# Design review: a minibinder against the antitoxin HicB

The target was HicB, the antitoxin of the bacterial HicAB toxin-antitoxin system. Its binding site combined strands bearing hydrophobic and polar side chains, a helical surface rich in glutamate, and neighboring loops.

Target sequence: MRYPIKLKQDGKFFLVTFPDIPEAITQGEGEEQALHAAKEALETALDFYFEENRIVPSPSLLKRKQRYVELPVSLAAKVLLLNEMLRQKVRPAELARRLHTTPQEINRLTNIRHTSKIDGIADAMKALGKTLQISAANDLAA

Starting binder, 76 residues: SVYEKILDAFLELLKENEALGGYERYVELIEDVIEKMESERVKVKMAKYLVRSYAKAYGIDPKKVEEMLKKVLEEN

The two are predicted to dock like this:
């Protein structure tokens, strides 16, 4: 999950915005600090989306050589789970019943600050009629 | 409003720590985003997330941020 960013230079500061995530706005002094701040801003905005039960917008297609922030794979899996639960209007208690577990365990799967096992997220997705598919691609070096 | 007071108090915190940077430009954009949110509760929650994120990016002591937030919320 790679979210495009826009960098706008204003003197020595770089303003960072996310076309797909309006709430993710930040800045940095110099490009490196701005990119670091962008990662934090995206994760902070996503924490808000999870807390407010908001569908996380899918990333737009990257244009050639467009800058982006990539979500950690674990967070990307949680975004998929949150969005599917919201689309189907399945609450944690119902999903917990399907999985023979507790609502607290489901709440941990949809908490970006909690470490979760990938198989736990995959099992939850299967209970929603979805299969997580994983692939490896060549790294976009540079 | 309470979210505006949070953003203003954080501005003062940044001035006190000589970390203002381009925050004034950032605040202009963030206020436009927050103003469109559906309720004061959501606006306040988003403002809290944003000042915490900005403080982390700029290395501001998180204890100072939480003390500032506590004061603003207790006064309002």
């Amino acid at each position: 999950m790679r979210y495009p960013i826009k960098l706008k230079q204003d003197g020595k500061f770089f303003l960072v915005t996310f076309p797909d995530i309006p709430e993710a706005i930040t800045q940095g002094e110099g490009e490196e600090q701005a990119l670091h701040a962008a990662k934090e801003a995206l994760e902070t905005a996503l924490d808000f989306y999870f807390e407010e039960n908001r569908i996380v917008p899918s990333p737009s297609l990257l244009k050639r050589k467009q800058r982006y922030v990539e979500l950690p794979v674990s967070l990307a899996a949680k975004v998929l789970l949150l969005n599917e639960m919201l689309r189907q209007k399945v609450r944690p208690a119902e999903l917990a019943r399907r999985l023979h577990t507790t609502p607290q365990e489901i709440n941990r799967l949809t908490n970006i600050r909690h470490t979760s096992k990938i198989d736990g997220i995959a099992d939850a997705m299967k209970a929603l009629g979805k299969t997580l598919q994983i692939s490896a691609a060549n790294d976009l070096a540079a | 409003s309470v979210y505006e007071k949070i953003l203003d108090a954080f501005l003062e915190l940044l001035k006190e720590n000589e970390a203002l940077g381009g925050y004034e430009r950032y605040v202009e954009l963030i206020e436009d985003v927050i103003e469109k949110m559906e309720s004061e509760r959501v606006k306040v929650k988003m403002a809290k997330y944003l000042v915490r994120s900005y403080a982390k990016a700029y290395g501001i002591d998180p204890k100072k941020v939480e003390e500032m937030l506590k004061k603003v919320l207790e006064e309002n």

All structures and changes in binding described here were computed, not measured.

At the start, binder helix 2 laid Y26, L29 and I30 across the target strands around L15 and I25. Binder helix 3 covered target T44 and F48, and its R41, K45 and K56 paired with target glutamates. The starting binder served as the first lead, and each design was made from, and compared with, the current lead.

## 1. E38K+S53E

The predicted verdict on E38K+S53E was that it destabilized binding. Binder loop residue E38 had formed a salt bridge with target R54, and S53 in helix 3 had hydrogen-bonded to target T44. The variant could not be placed reliably. A lysine facing arginine and a glutamate near an acidic helix may each have been repelled, but their effects were not separated. Neither mutation was kept.

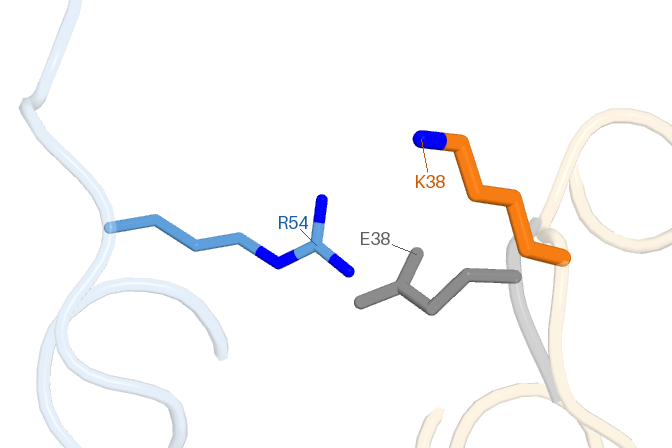
E38K overlaid on the earlier pose near target R54, with the old side chain in gray, the new one in orange and the target residue in blue. Dashes in these pictures mark polar contacts in a single prediction; a bond that most other predictions lack is treated as absent in the text.

## 2. G21L+Y26S+E38Y

The computed affinity of G21L+Y26S+E38Y declined relative to the current lead, which stayed in place. Binder Y26 had rested on target I25 and T26 and hydrogen-bonded to the I25 backbone, while loop residue G21 only grazed target F13. No dependable pose emerged. Serine would offer much less packing surface, and tyrosine at binder position 38 could not preserve the salt bridge to target R54.

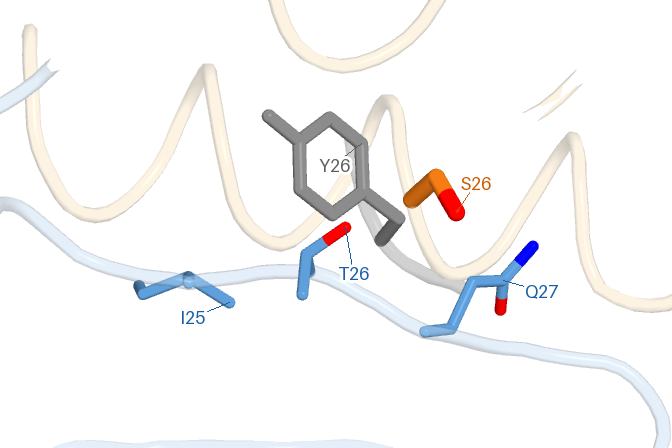
Y26S overlaid on the earlier pose, with target I25, T26 and Q27.

## 3. M37I

In modelled binding, M37I underperformed the current lead by a wide margin and was set aside. Binder M37, in the loop between helices 2 and 3, had only brushed target E23 and F48, and the variant's placement was uncertain. Such light contacts did not explain so large a loss. Possibly a beta-branched side chain suited the loop poorly in this sequence.

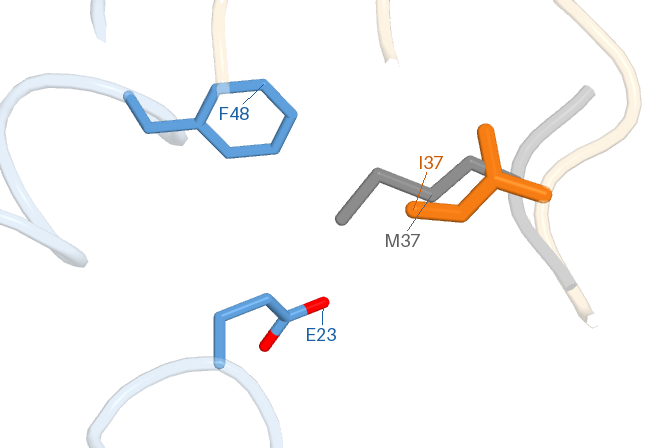
M37I superimposed on the earlier pose, beside target E23 and F48.

## 4. Y26R

Applied to this binder, Y26R was predicted to be highly detrimental to binding and was dropped. It removed the helix 2 ring that had covered target I25 and T26, and no convincing bound arrangement was found. Arginine can donate hydrogen bonds, but its flexible, charged side chain was probably a poor substitute for an aromatic ring on this partly hydrophobic surface.

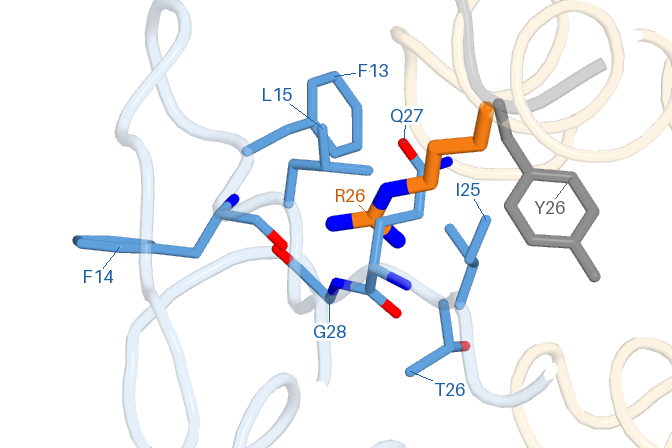
Y26R overlaid on the earlier pose, with target residues including F13, L15, I25 and T26.

## 5. S39T+L50Q

S39T+L50Q was expected to leave the binder holding the target more tightly. In binder helix 3, L50 had scarcely reached target E23, whereas Q50 hydrogen-bonded to its backbone. Neither serine nor threonine at loop position 39 made a lasting contact. Elsewhere, binder L20, Y26 and L29 gained packing against target F13, Q27 and I25, respectively, although Y26 lost its hydrogen bond.

An amide satisfying a target backbone group was a plausible source of the gain, but neither mutation was tested alone. Both were carried forward in the new lead.

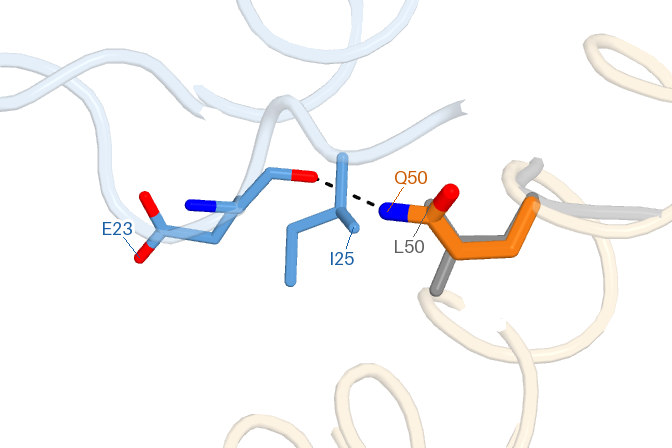
L50Q with target E23 and I25.

## 6. R25K+M46W+Q50H

For R25K+M46W+Q50H, the prediction was a less stable complex, so the current lead stood. In binder helix 2, K25 barely reached target D10, with which R25 had formed a salt bridge. In helix 3, W46 retained contact with target E23 but exchanged F48 for T44 and A45. Binder H50 lay against target I25 without glutamine's backbone hydrogen bond, and the bridge from binder E38 to target R54 also disappeared. The new packing apparently did not repay these losses.

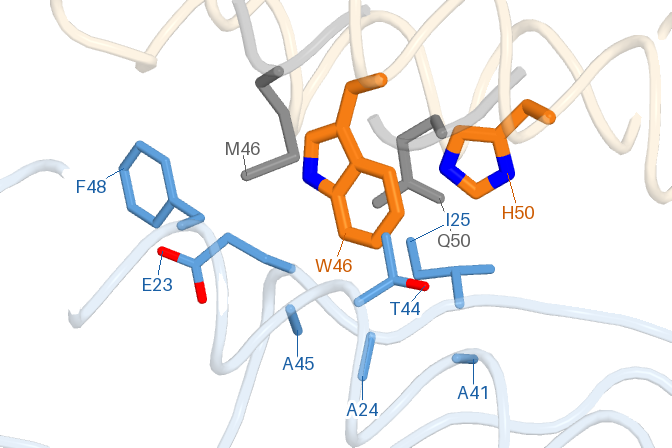
M46W and Q50H among target residues including E23, I25, T44, A45 and F48.

## 7. E38P+Y49F+Y58R

The modelled affinity of E38P+Y49F+Y58R improved over the current lead, and all three mutations were retained. The binder shifted on the target. Its loop residue P38 rested against target E52, replacing the salt bridge to R54. In helix 3, F49 contacted target E40, A41 and T44, where tyrosine had met T44, D47 and F48. Binder R58 still hydrogen-bonded to target Q27 and also leaned on F13.

Binder Y26 gained target L15 while losing T26 and Q27, and binder R41 gained a salt bridge to target E51. A stiffer loop and a less polar ring may have favored this seating, though no single mutation could be credited.

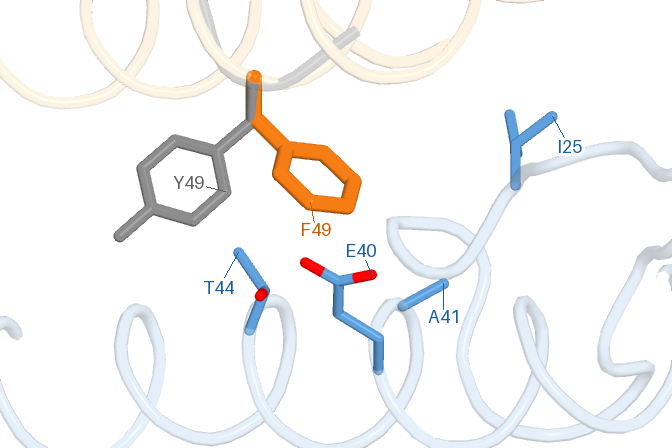
Y49F with target I25, E40, A41 and T44, the old binder overlaid on the new pose.

## 8. R41K

Predicted binding of R41K roughly paralleled that of the current lead, which kept its arginine. Lysine at this helix 3 position preserved the salt bridge to target E51, although binder V33 lost contact with target P22. The positive charge seemed to matter more than the group carrying it.

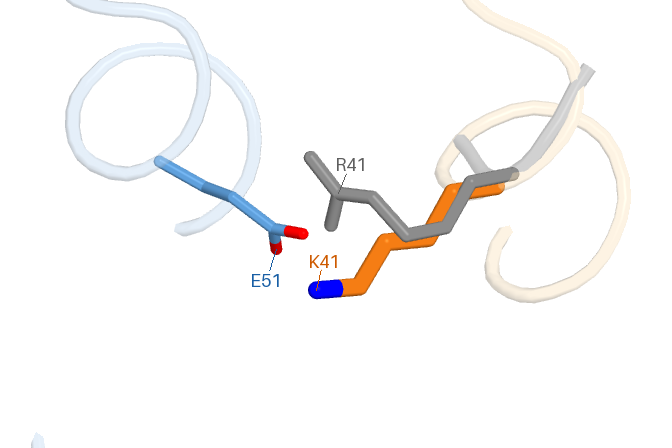
R41K beside target E51.

## 9. R41E

R41E was predicted to harm binding and was not adopted. The salt bridge from binder position 41 to target E51 vanished, and glutamate found no consistent partner. Together with the tolerated lysine, this suggested that the acidic target helix favored a positive charge opposite it.

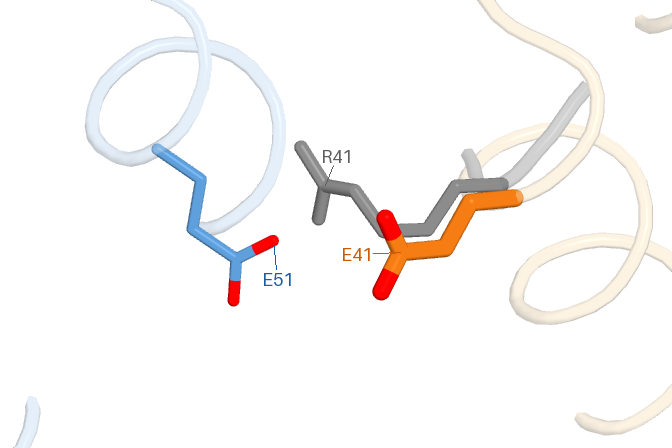
R41E beside target E51.

## 10. P38M+R41I+Q50L

P38M+R41I+Q50L was expected to loosen binding greatly, and the current lead was retained. Binder P38 had touched target E52, R41 had paired with target E51, and Q50 by now hydrogen-bonded to the backbone of target I25. The variant had no trustworthy pose. Its hydrophobic replacements could supply neither polar interaction, and losing proline may also have relaxed the loop.

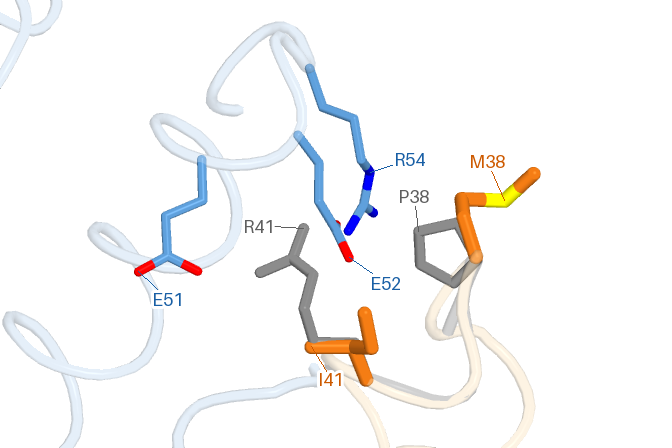
P38M and R41I overlaid on the earlier pose, with target E51, E52 and R54.

## 11. V33W+K45N

The computed verdict on V33W+K45N was strongly destabilizing for binding, and the pair was discarded. Binder V33 in helix 2 had nestled among target P22, E23 and I25, while K45 in helix 3 had lain on target F48 and paired with E51. Without a reliable pose, the cause remained uncertain: tryptophan may have crowded the valine's niche, and asparagine lacked lysine's reach and charge.

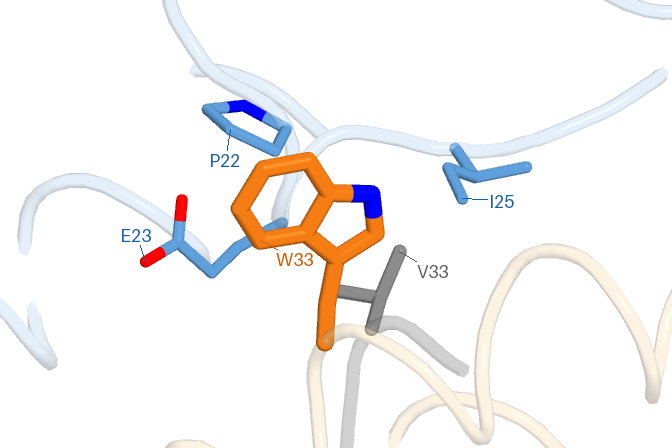
V33W with target P22, E23 and I25.

## 12. K45F

K45F fell far short of the current lead in predicted binding and was rejected. The variant could not be positioned with confidence. Binder K45 had offered both a hydrocarbon stem to target F48 and a charged tip to target E51. Phenylalanine could at best replace the packing, which suggested that hydrophobicity alone was insufficient here, or that the ring did not fit.

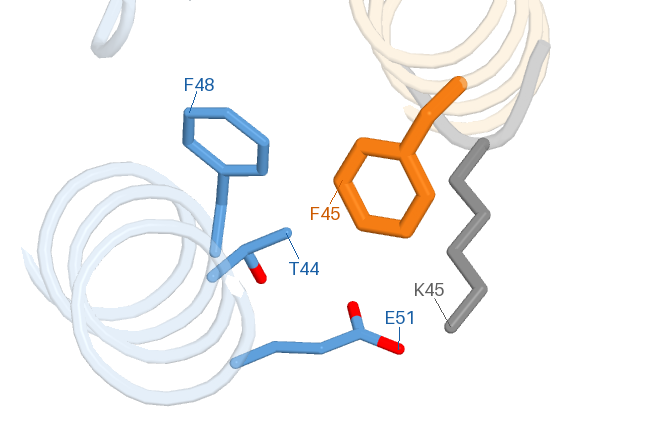
K45F with target T44, F48 and E51.

## 13. I30M+M37A+Y54W

In this binder, I30M+M37A+Y54W was predicted to be very damaging to binding, and none of it was kept. In helix 2, M30 only skimmed target I25, against which isoleucine had packed. Binder M37 had by now settled against target E23 and F48, and alanine lost both contacts. In helix 3, W54 met target Q27 as tyrosine had. Thinner packing at binder positions 30 and 37 was a likely, though unisolated, cause.

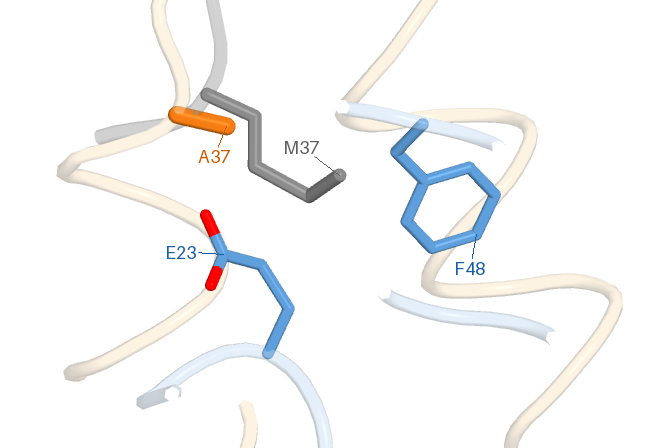
M37A with target E23 and F48.

## 14. M37I

The computed affinity of M37I rose above that of the current lead, and this design replaced it. Binder I37 kept contact with target E23 but gave up F48. Nearby, binder T39 now packed against target E52 and hydrogen-bonded to it through both backbone and side chain.

The same mutation had fared very poorly in design 3, before the binder acquired P38, T39 and its shifted pose. In the altered loop, isoleucine may have helped present T39 to the target.

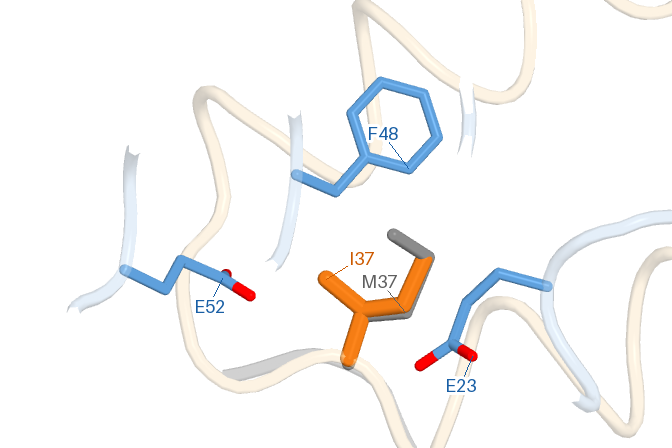
M37I with target E23, F48 and E52.

## 15. R25W+Y26S+R58E

R25W+Y26S+R58E was expected to leave the binder much less tightly bound, so the current lead remained. Binder R25 had paired with target D10, Y26 had covered target L15 and I25, and R58 had engaged target F13 and Q27. No credible pose was obtained. All three mutations faced the target strands and probably weakened charge pairing and packing together.

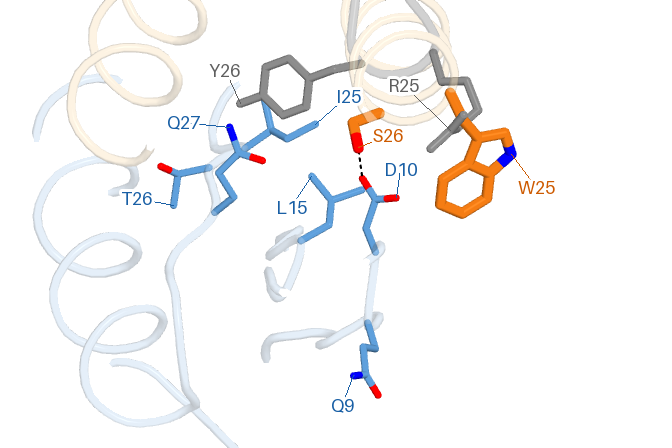
Y26S and R25W overlaid on the earlier pose, with target residues including D10, L15 and I25.

## 16. Y26E

The prediction for Y26E was a severe destabilization of binding, and it was not taken forward. Glutamate gave up the ring's packing on target L15 and I25 and put a negative charge near target D10. Binder Q50 gained packing on target I25, but binder K45 lost packing on target E51, and binder R58 its hydrogen bond to target Q27. Since arginine had also fared badly here, loss of the ring was the likely common cause, with repulsion an added burden.

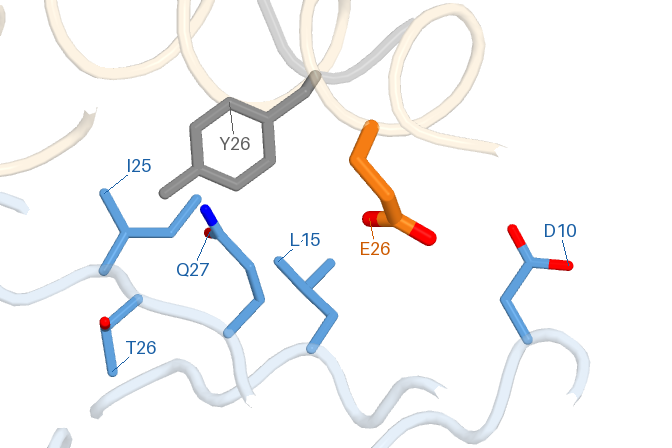
Y26E with target D10, L15, I25, T26 and Q27.

## The final design and what the target favored

Design 14 was the best overall, with predicted binding far better than the starting binder's and a confidently modelled interface. It carried M37I+E38P+S39T+Y49F+L50Q+Y58R.

Final sequence: SVYEKILDAFLELLKENEALGGYERYVELIEDVIEKIPTERVKVKMAKFQVRSYAKARGIDPKKVEEMLKKVLEEN

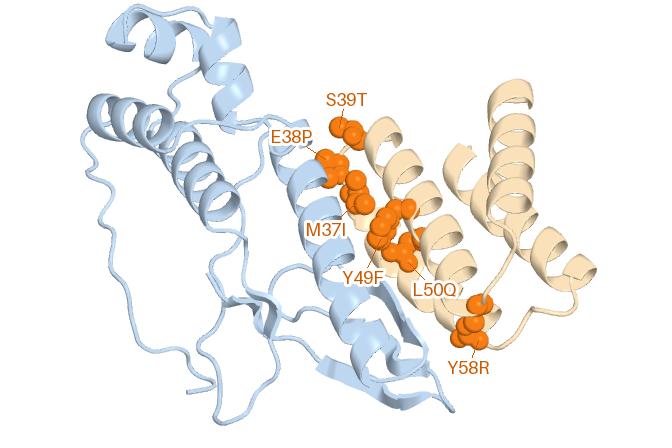
The final complex, with the target in pale blue, the binder in pale orange and side chains that differ from the start as orange spheres.

Along binder helix 2, the predictions favored an aromatic residue at position 26 and aliphatic residues at 29, 30 and 33, together covering target L15, P22 and I25. Polar contacts bordered this patch: binder R25 with target D10, binder Q50 with the target I25 backbone, and binder R58 with target Q27.

Opposite the acidic target helix, they favored positive charge at binder positions 41 and 45, with arginine or lysine serving at 41. Binder V42 and M46 supplied hydrophobic cover for target F48, as did binder F49 for target A41 and T44. The preferred binder loop combined I37, P38 and T39 against target E23, E52 and R54, although isoleucine helped only after the other mutations were in place.

The clearest things to avoid were a charged residue at binder position 26, an acid at 41 and phenylalanine at 45. Tryptophan at 33 or 46, alanine at 37 and replacement of Q50 also appeared in designs predicted to bind more weakly, but only alongside other mutations.